Q: The target is a PqqD family protein from Pseudomonadota, possibly one domain of it, and the binder is a 94-residue minibinder.

Target sequence: MDSAMDWDIRPRRAPEIELREVVDGFVAYDPRRDRIHFLNPTAAFVLESCDGELRAGEIPALVAAGFGLDKPPVEDVEACLATLLREGLLVTAEGSNRR

Starting binder: SLKNGFLIISLPLDSKKFSQKNIDKLENQLAKIIIDLEKKGKEKGKTIEEVWQMALKKLKKEMGAKSKVLGQFTEDNEMGYFLHAQFLIAEANQ

Folding the sequences together gives this model.
């Protein structure tokens, strides 16, 4: 929970992911990893906000604005982003920057 | 509320066994779990973890799959909760 997110990364949806709207959420099919993911609307909003141009640190404010929240949900967005990255739904150029 | 929290449920999928019709069935079962989580989370002060464990037991029984919970629970706070669960769908052994 206290692991540092690199809020300056610019994540983007992995191009192979097939996203489909369903009842009360979205289904993301990952044919390369043989996995299927259900995301509720807020998790899907985070995934769709990742266009490769926004820094991860900008996303909590977008969630707050998009869902009418008084405070940016920084910790929950961090956990969501970390999961999306770990599952391969998001990719970054972070590995490239290390070289 | 639960609808405003972050929820990700991840399942392994054997692409040779999953058609669009099977995906539709899975989507319906996941939707039932979400509705059940929201309903039970509002009843009698149960914690999010208790509601999640009840939903996981129901999912395992309905899917007929061996499940392994790989997830994070975020305490209900400013936004709600974050849940991530991972299941293994068992193949027929007969």
């Amino acid at each position: 929970m206290d692991s540092a997110m690199d809020w300056d990364i610019r994540p983007r949806r992995a191009p192979e992911i097939e996203l489909r709207e369903v009842v009360d959420g979205f289904v993301a099919y990952d044919p390369r990893r043989d996995r299927i993911h259900f995301l509720n609307p807020t998790a899907a909003f985070v995934l769709e906000s990742c266009d490769g141009e926004l820094r991860a640190g900008e996303i909590p404010a977008l969630v707050a604005a998009g869902f009418g929240l008084d405070k940016p949900p920084v910790e929950d967005v961090e956990a969501c982003l970390a999961t999306l990255l770990r599952e391969g739904l998001l990719v970054t150029a972070e590995g490239s920057n290390r070289r | 509320s639960l609808k405003n929290g972050f929820l990700i449920i991840s399942l392994p999928l054997d692409s040779k066994k999953f058609s669009q019709k099977n995906i539709d069935k899975l989507e319906n079962q996941l939707a039932k779990i979400i509705i059940d989580l929201e309903k039970k989370g509002k009843e009698k002060g149960k914690t999010i973890e208790e509601v999640w464990q009840m939903a996981l037991k129901k999912l395992k029984k309905e899917m007929g799959a061996k499940s392994k919970v790989l997830g994070q629970f975020t305490e209900d706070n400013e936004m709600g909760y974050f849940l991530h669960a991972q299941f293994l769908i068992a193949e027929a052994n007969q």

Where do they meet?

A: Binder Ile9 and Leu11 pair backbone to backbone with Phe38 and Ile36 on a target strand. Nearby, binder Phe6 and Ile8 rest against the target's helices, while the binder's first helix lies over target Arg20, Val27, Ile36 and Phe38. All structures and effects on binding here are computed, and none is measured.

Q: Each step mutates the template, the best design so far. What about S10Y with L11M? Ser10 hydrogen-bonds to target His37, and Leu11 pairs with and leans on target Ile36.

A: The pair comes out behind in the prediction and is dropped. No reliable binding arrangement emerges. Tyrosine may be too bulky to replace serine here, but the two mutations are not separated.

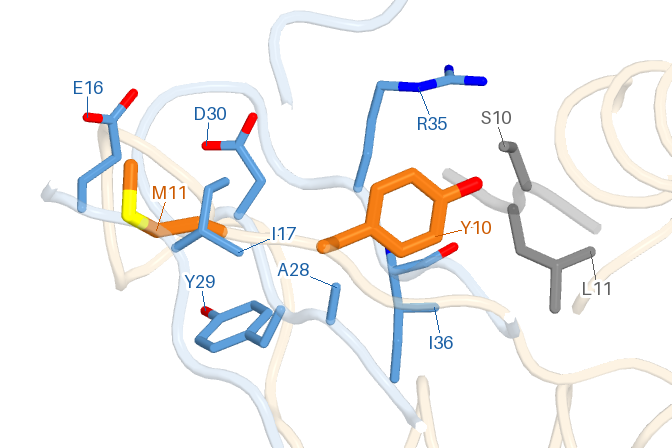
S10Y and L11M are laid onto the template's pose near target Tyr29, Arg35 and Ile36, with old side chains gray, new ones orange and target residues blue. The close-ups each come from a single predicted structure, whose polar contacts are dashed; a bond that most other predictions lack is treated as absent in the text.

Q: What does I8L do? Ile8, on the binder's strand, touches target Ala43, Thr83 and Leu84.

A: Predicted binding is much stronger, and this becomes the template. The binder shifts, with Leu8 meeting target His37 and Leu39, and Ser10 adding a backbone hydrogen bond to target Arg35. Binder Phe6 trades target Val46, Asp76 and Val77 for Ala79 and Thr83. Leucine branches farther from the backbone, which may let the strand settle differently in this particular design.

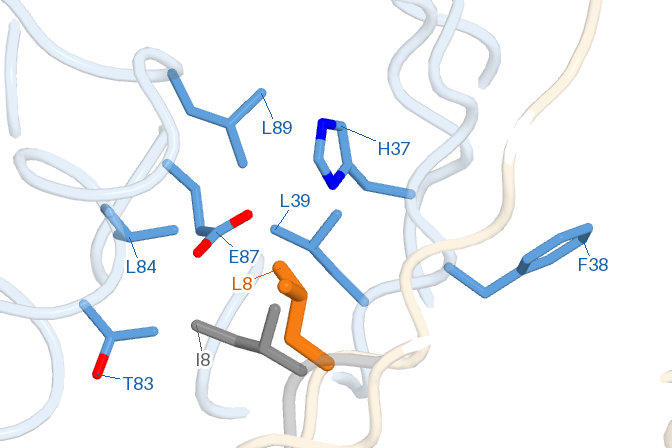
I8L is shown among target His37, Leu39, Thr83 and Leu84.

Q: And E43M with G80A? Neither Glu43, in a binder loop, nor Gly80, in its fourth helix, keeps a steady hold on the target.

A: This variant is far inferior by the score, so the template stays. Met43 reaches target Val22 and Val27, the binder moves, and its Phe6 changes partners again. An added hydrophobic contact evidently guarantees nothing, though neither mutation can be blamed alone.

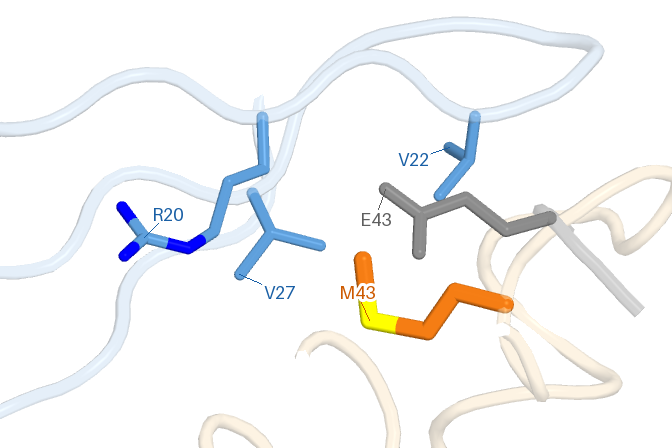
E43M is shown near target Arg20, Val22 and Val27, with the old binder laid onto the new pose.

Q: How about L7P with Q86L? Leu7, in the loop before the binder's strand, lies against target Asn40 and makes backbone hydrogen bonds to it. Gln86, in the fourth helix, has no regular target partner.

A: By the model, this is much less likely to bind, and it is discarded. The binder finds no convincing placement. Proline lacks a backbone NH to donate, and leucine replaces a polar helix residue, so either could contribute.

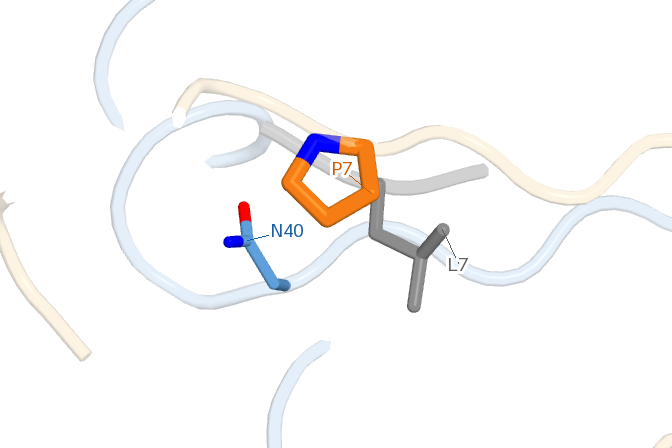
L7P is shown beside target Asn40.

Q: What if that same Leu7, against target Asn40, changes alone, as L7K?

A: It falls far behind in the prediction, and the template keeps leucine. The complex is too uncertain to read contacts from. Lysine can make the same backbone bonds, so those do not explain the loss.

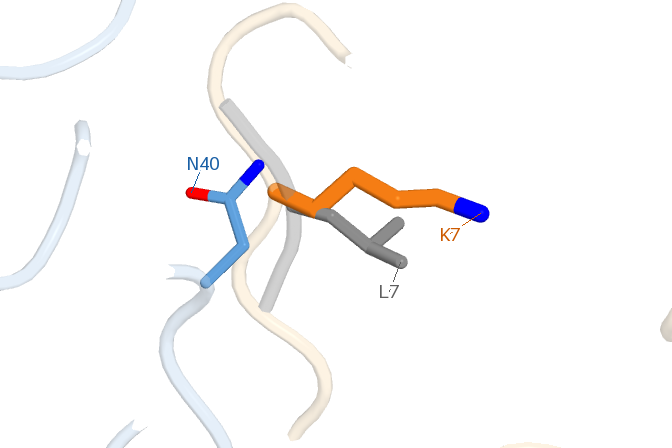
L7K is shown beside target Asn40.

Q: What happens with H84R and E91Q? Both old residues sit in the binder's fourth helix, without lasting target contacts.

A: The design comes out far ahead in the prediction, and both mutations enter the template. Arg84 hydrogen-bonds to target Tyr29 and lies against Tyr29 and Ile36, while Gln91 meets target Arg20. The pose shifts, returning binder Phe6 to target Val46, Asp76 and Val77 and away from Ala43, Ala79 and Thr83. Arginine's long stem and polar tip plausibly help this helix grip the target's sheet, but the credit belongs to the pair.

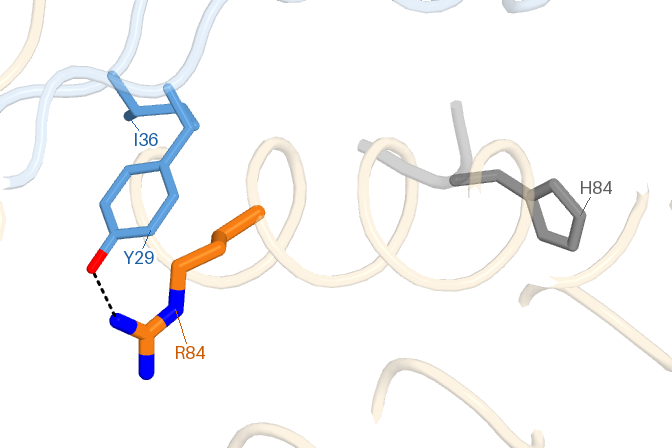
H84R is shown with target Tyr29 and Ile36, with the old binder laid onto the new pose.

Q: And I9E with L13V? Ile9 pairs with and rests on target Phe38. Leu13, just past the binder's strand, bonds to the backbone of target Asp34 and touches Tyr29, Asp34, Arg35 and Ile36.

A: Predicted binding is much weaker, and neither is kept. No dependable complex appears. A charge against target Phe38 could be costly, as could shortening a side chain that spans so much surface.

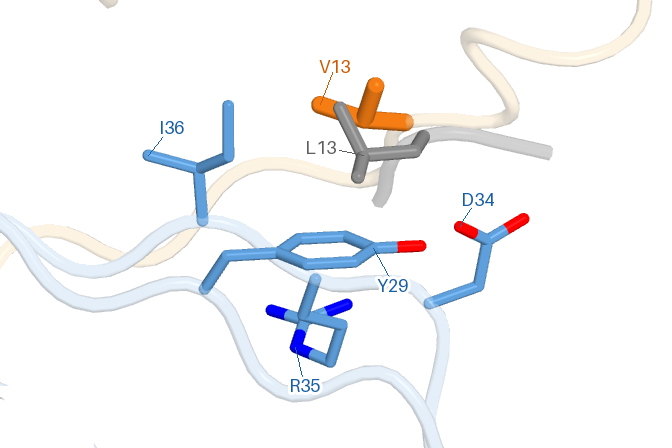
L13V is shown with target Tyr29, Asp34, Arg35 and Ile36.

Q: What about K25E? Lys25, in the binder's first helix, makes no consistent target contact.

A: The prediction is essentially level, so the template is unchanged. Glu25 also stays clear of the target, which probably explains why reversing the charge matters little. Binder Phe6 picks up target Pro73.

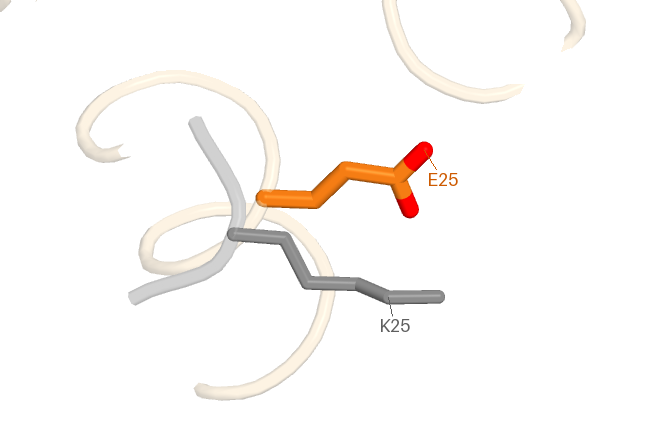
K25E is shown with no target residue close enough to draw.

Q: What does E43M do alone? In this template, binder Glu43 lies against target Val23.

A: It is about even by the score and is not adopted. Met43 touches the same valine, suggesting that either side chain can supply this packing.

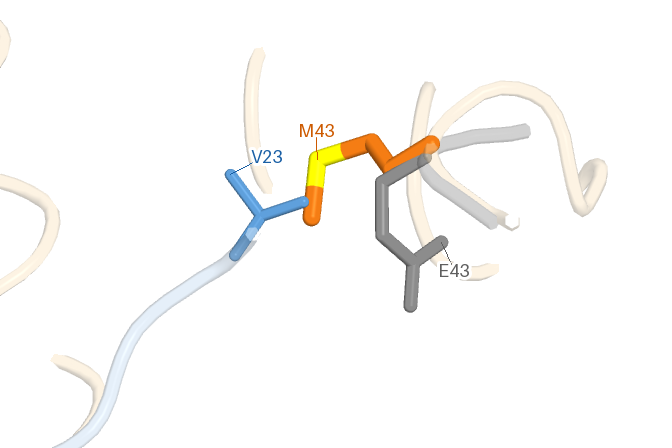
E43M is shown beside target Val23.

Q: And S19P? Ser19 sits in a binder loop with no stable target partner.

A: The model makes this much less likely to bind, so serine stays. The binder's placement becomes uncertain. Contacts do not explain it, though proline might restrict a backbone shape the fold needs.

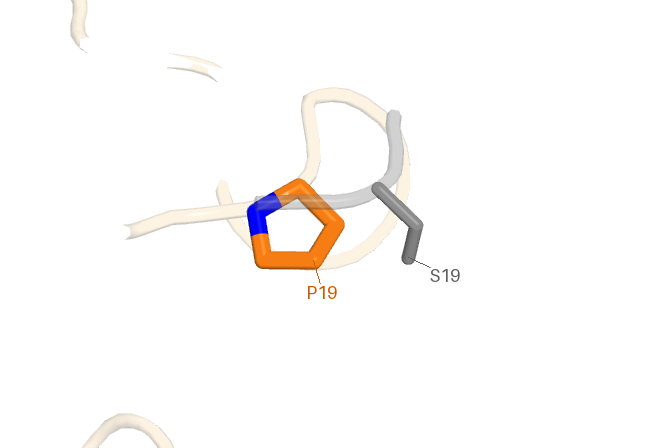
S19P is laid onto the template's pose, with no target residue close enough to draw.

Q: How does V51I fare? Val51, in the binder's second helix, touches target Val23.

A: It lands far behind in the prediction and is rejected. No trustworthy pose results. Isoleucine adds just one carbon, so space here may be tight, against the target or within the binder.

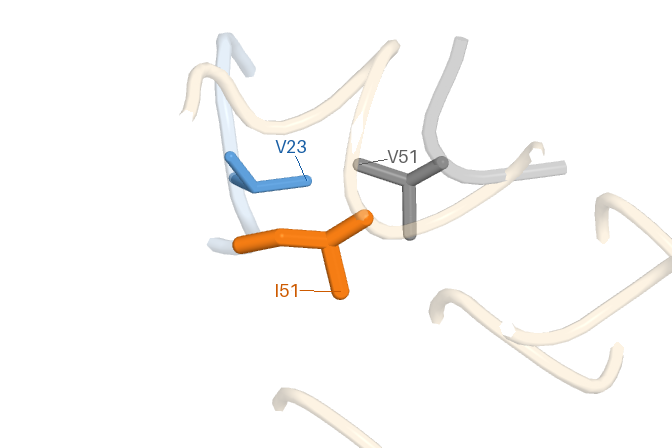
V51I is laid onto the template's pose beside target Val23.

Q: What about F6H? Binder Phe6 reaches from its loop in among target Thr42, Val46, Val63, Asp76, Val77 and Cys80.

A: Predicted binding weakens sharply, and phenylalanine remains. The model settles on no clear complex. This pocket between helices is largely nonpolar, and the smaller, more polar histidine probably fills it poorly.

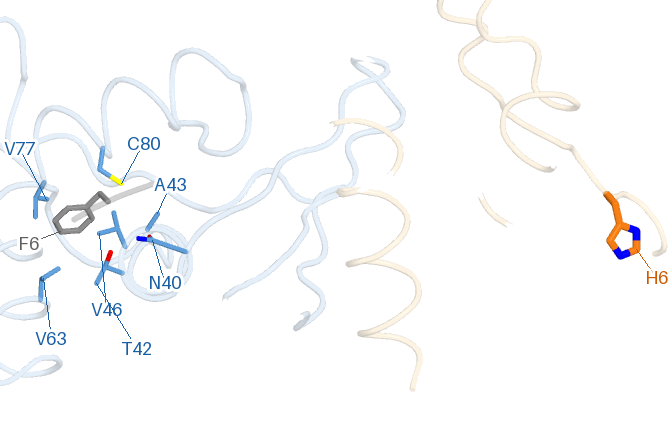
F6H is laid onto the template's pose among target Thr42, Val46, Val63, Val77 and Cys80.

Q: And E43K, replacing the binder glutamate that rests on target Val23?

A: Lysine is far inferior by the score and is not kept. Its contacts cannot be read reliably. Since methionine is tolerated on this template, gaining a positive charge seems a likelier cause than losing the negative one.

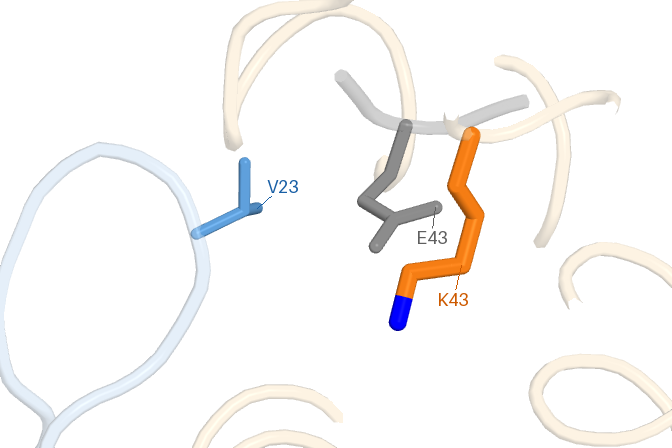
E43K is laid onto the template's pose beside target Val23.

Q: What if L7P comes with E43M? Leu7 now touches target Phe38 as well as bonding to Asn40, and Glu43 touches target Val23.

A: Predicted binding is about the same, and the template stands. Pro7 keeps a backbone bond and packing with target Asn40, but loses the other bond and Phe38. Met43 stays on target Val23. Binder Leu8 gains target Leu84, while hydrogen bonds from binder Gly5 to target Thr42 and binder Gln94 to target Arg20 disappear. Proline can therefore fit here, and its earlier loss may reflect Q86L or the older template.

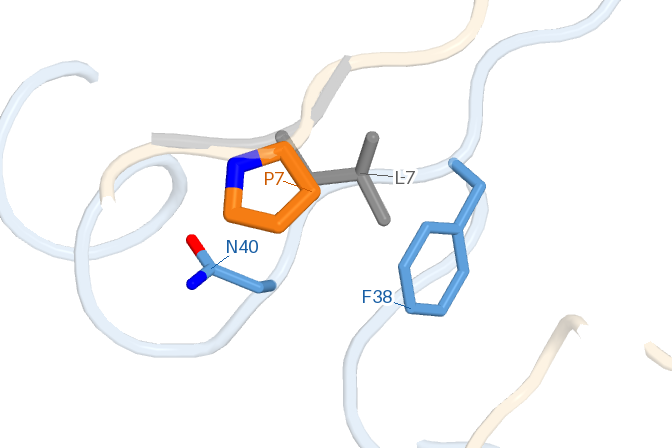
L7P is shown with target Phe38 and Asn40.

Q: How about S10W? Ser10 hydrogen-bonds to target His37, touches Glu87 and makes a backbone bond to Arg35.

A: This is much less likely to bind, by the model, so serine is retained. No credible docking emerges. Both variants with a large aromatic here lose ground, suggesting that the position suits a small polar residue.

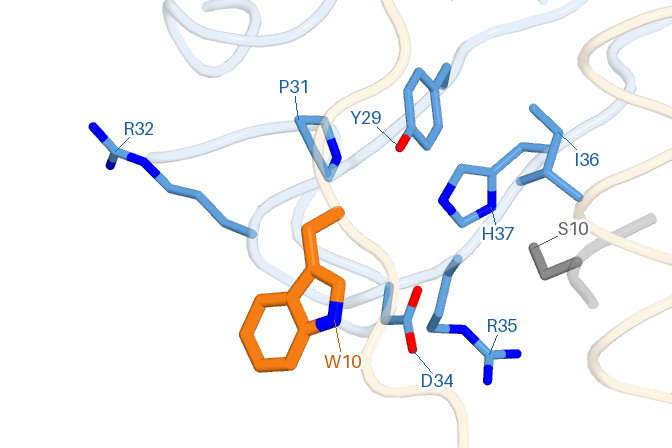
S10W is laid onto the template's pose near target Tyr29, Arg35 and His37.

Q: And L8K with L11Q? Leu8 now rests on target Leu39 and Thr83, and Leu11 pairs with the backbone of target Ile36.

A: The pair comes out far behind in the prediction and is set aside. The bound arrangement is unresolved. Burying lysine in a mostly nonpolar patch is a plausible cost, although glutamine may contribute too.

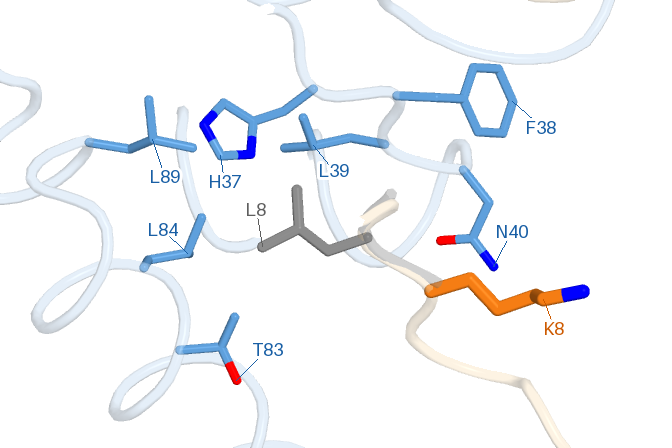
L8K is shown among target Leu39, Thr83 and Leu84.

Q: What about L7K with L8I? Leu7 contacts target Phe38 and Asn40, and Leu8 contacts target Leu39 and Thr83.

A: Predicted binding is stronger, and both mutations join the template. Lys7 preserves leucine's contacts and backbone bonds, while Ile8 meets target Ala43, Thr83 and Leu84. Binder Phe6 gains target Pro73, though binder Ser10 loses its bond to target Arg35 and binder Glu49 nears the like-charged target Asp24. Earlier, L7K alone does badly and leucine beats isoleucine at position 8. These preferences seem to depend on each other, or on the pose adopted since the fourth helix changed.

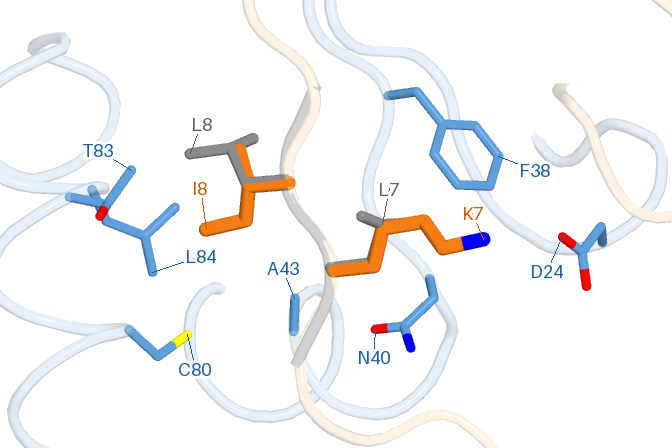
L7K and L8I are shown with target Phe38, Asn40, Ala43, Thr83 and Leu84.

Q: What does R84Y do? Binder Arg84 hydrogen-bonds to target Tyr29 and lies against Tyr29 and Ile36.

A: The two are roughly tied by the score, so arginine stays. Tyr84 covers both target residues without the hydrogen bond, suggesting that packing matters more here. Binder Phe6 loses target Pro73, and binder Leu13 loses target Arg35.

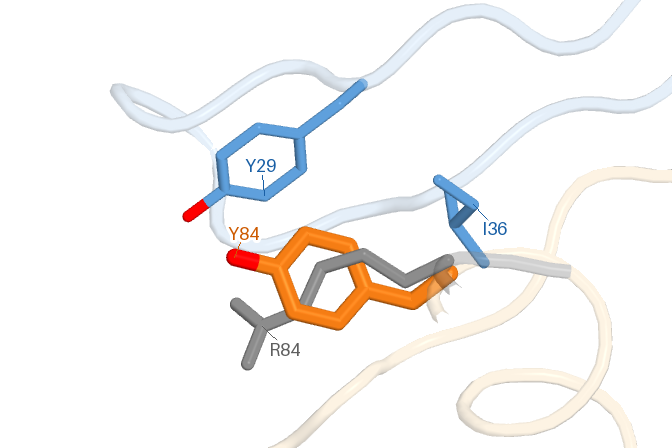
R84Y is shown with target Tyr29 and Ile36.

Q: And G80H with Q94E? Gly80 only grazes target Ile36, and Gln94, at the binder's C-terminus, hydrogen-bonds to target Arg20.

A: Predicted binding is far weaker, and neither is adopted. Glu94 forms a salt bridge with target Arg20, and His80 still only brushes target Ile36. Binder Phe6 loses target Pro73, but these contacts hardly explain the drop. Both variants replacing binder Gly80 fare badly, hinting at little room there, though each carries another mutation.

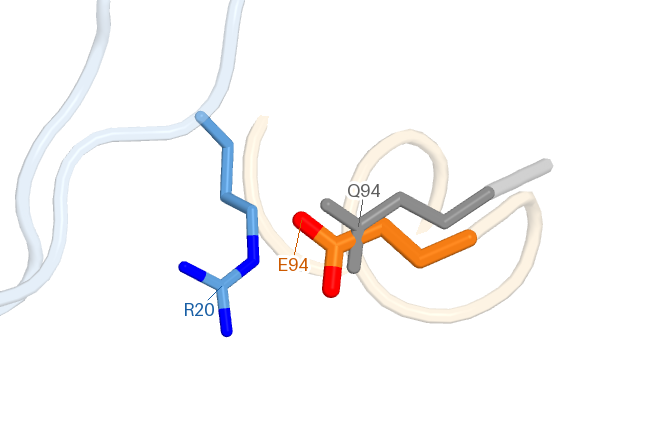
Q94E is shown beside target Arg20.

Q: Which design is best overall?

A: The one carrying L7K, H84R and E91Q, with position 8 back at isoleucine. It comes out far ahead of the start in the prediction, with a confidently modelled interface.

Final binder: SLKNGFKIISLPLDSKKFSQKNIDKLENQLAKIIIDLEKKGKEKGKTIEEVWQMALKKLKKEMGAKSKVLGQFTEDNEMGYFLRAQFLIAQANQ

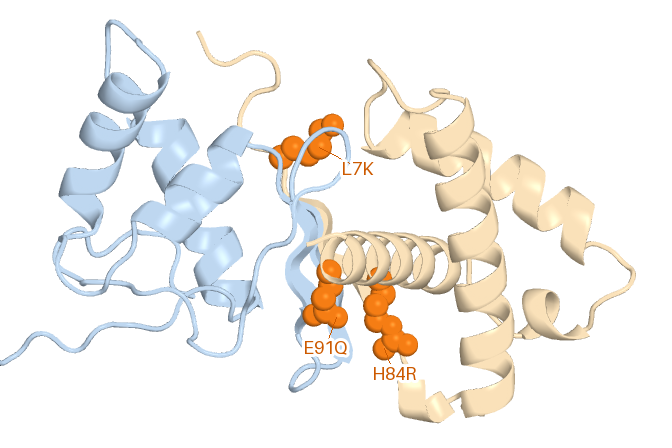
The final complex is shown with the target pale blue, the binder pale orange and side chains that differ from the start as orange spheres.

Q: What does this target want from a binder?

A: The predictions favor a backbone paired along target Asp34, Ile36, Phe38 and Asn40, through binder positions 13, 11, 9 and 7. Along that stretch they favor phenylalanine at 6 in the helical pocket, a branched hydrophobic residue at 8 and a small polar one at 10. Nonpolar residues remain at 9, 11 and 13, although those change only in pairs. The preferred choices at 7 and 8 depend on context.

They also favor a helix across the target's sheet, with binder Leu83 and Phe87 on target Val27, a long or aromatic side chain at 84 on target Tyr29 and Ile36, and binder Gln91 and Gln94 by target Arg20. Beside target Val23, they favor valine at binder position 51 and glutamate or methionine at 43.

In the binder, they argue against histidine at 6, bulk at 10, proline at 19, lysine at 43 and isoleucine at 51, and less certainly against charge at 8 or 9 and any side chain at 80.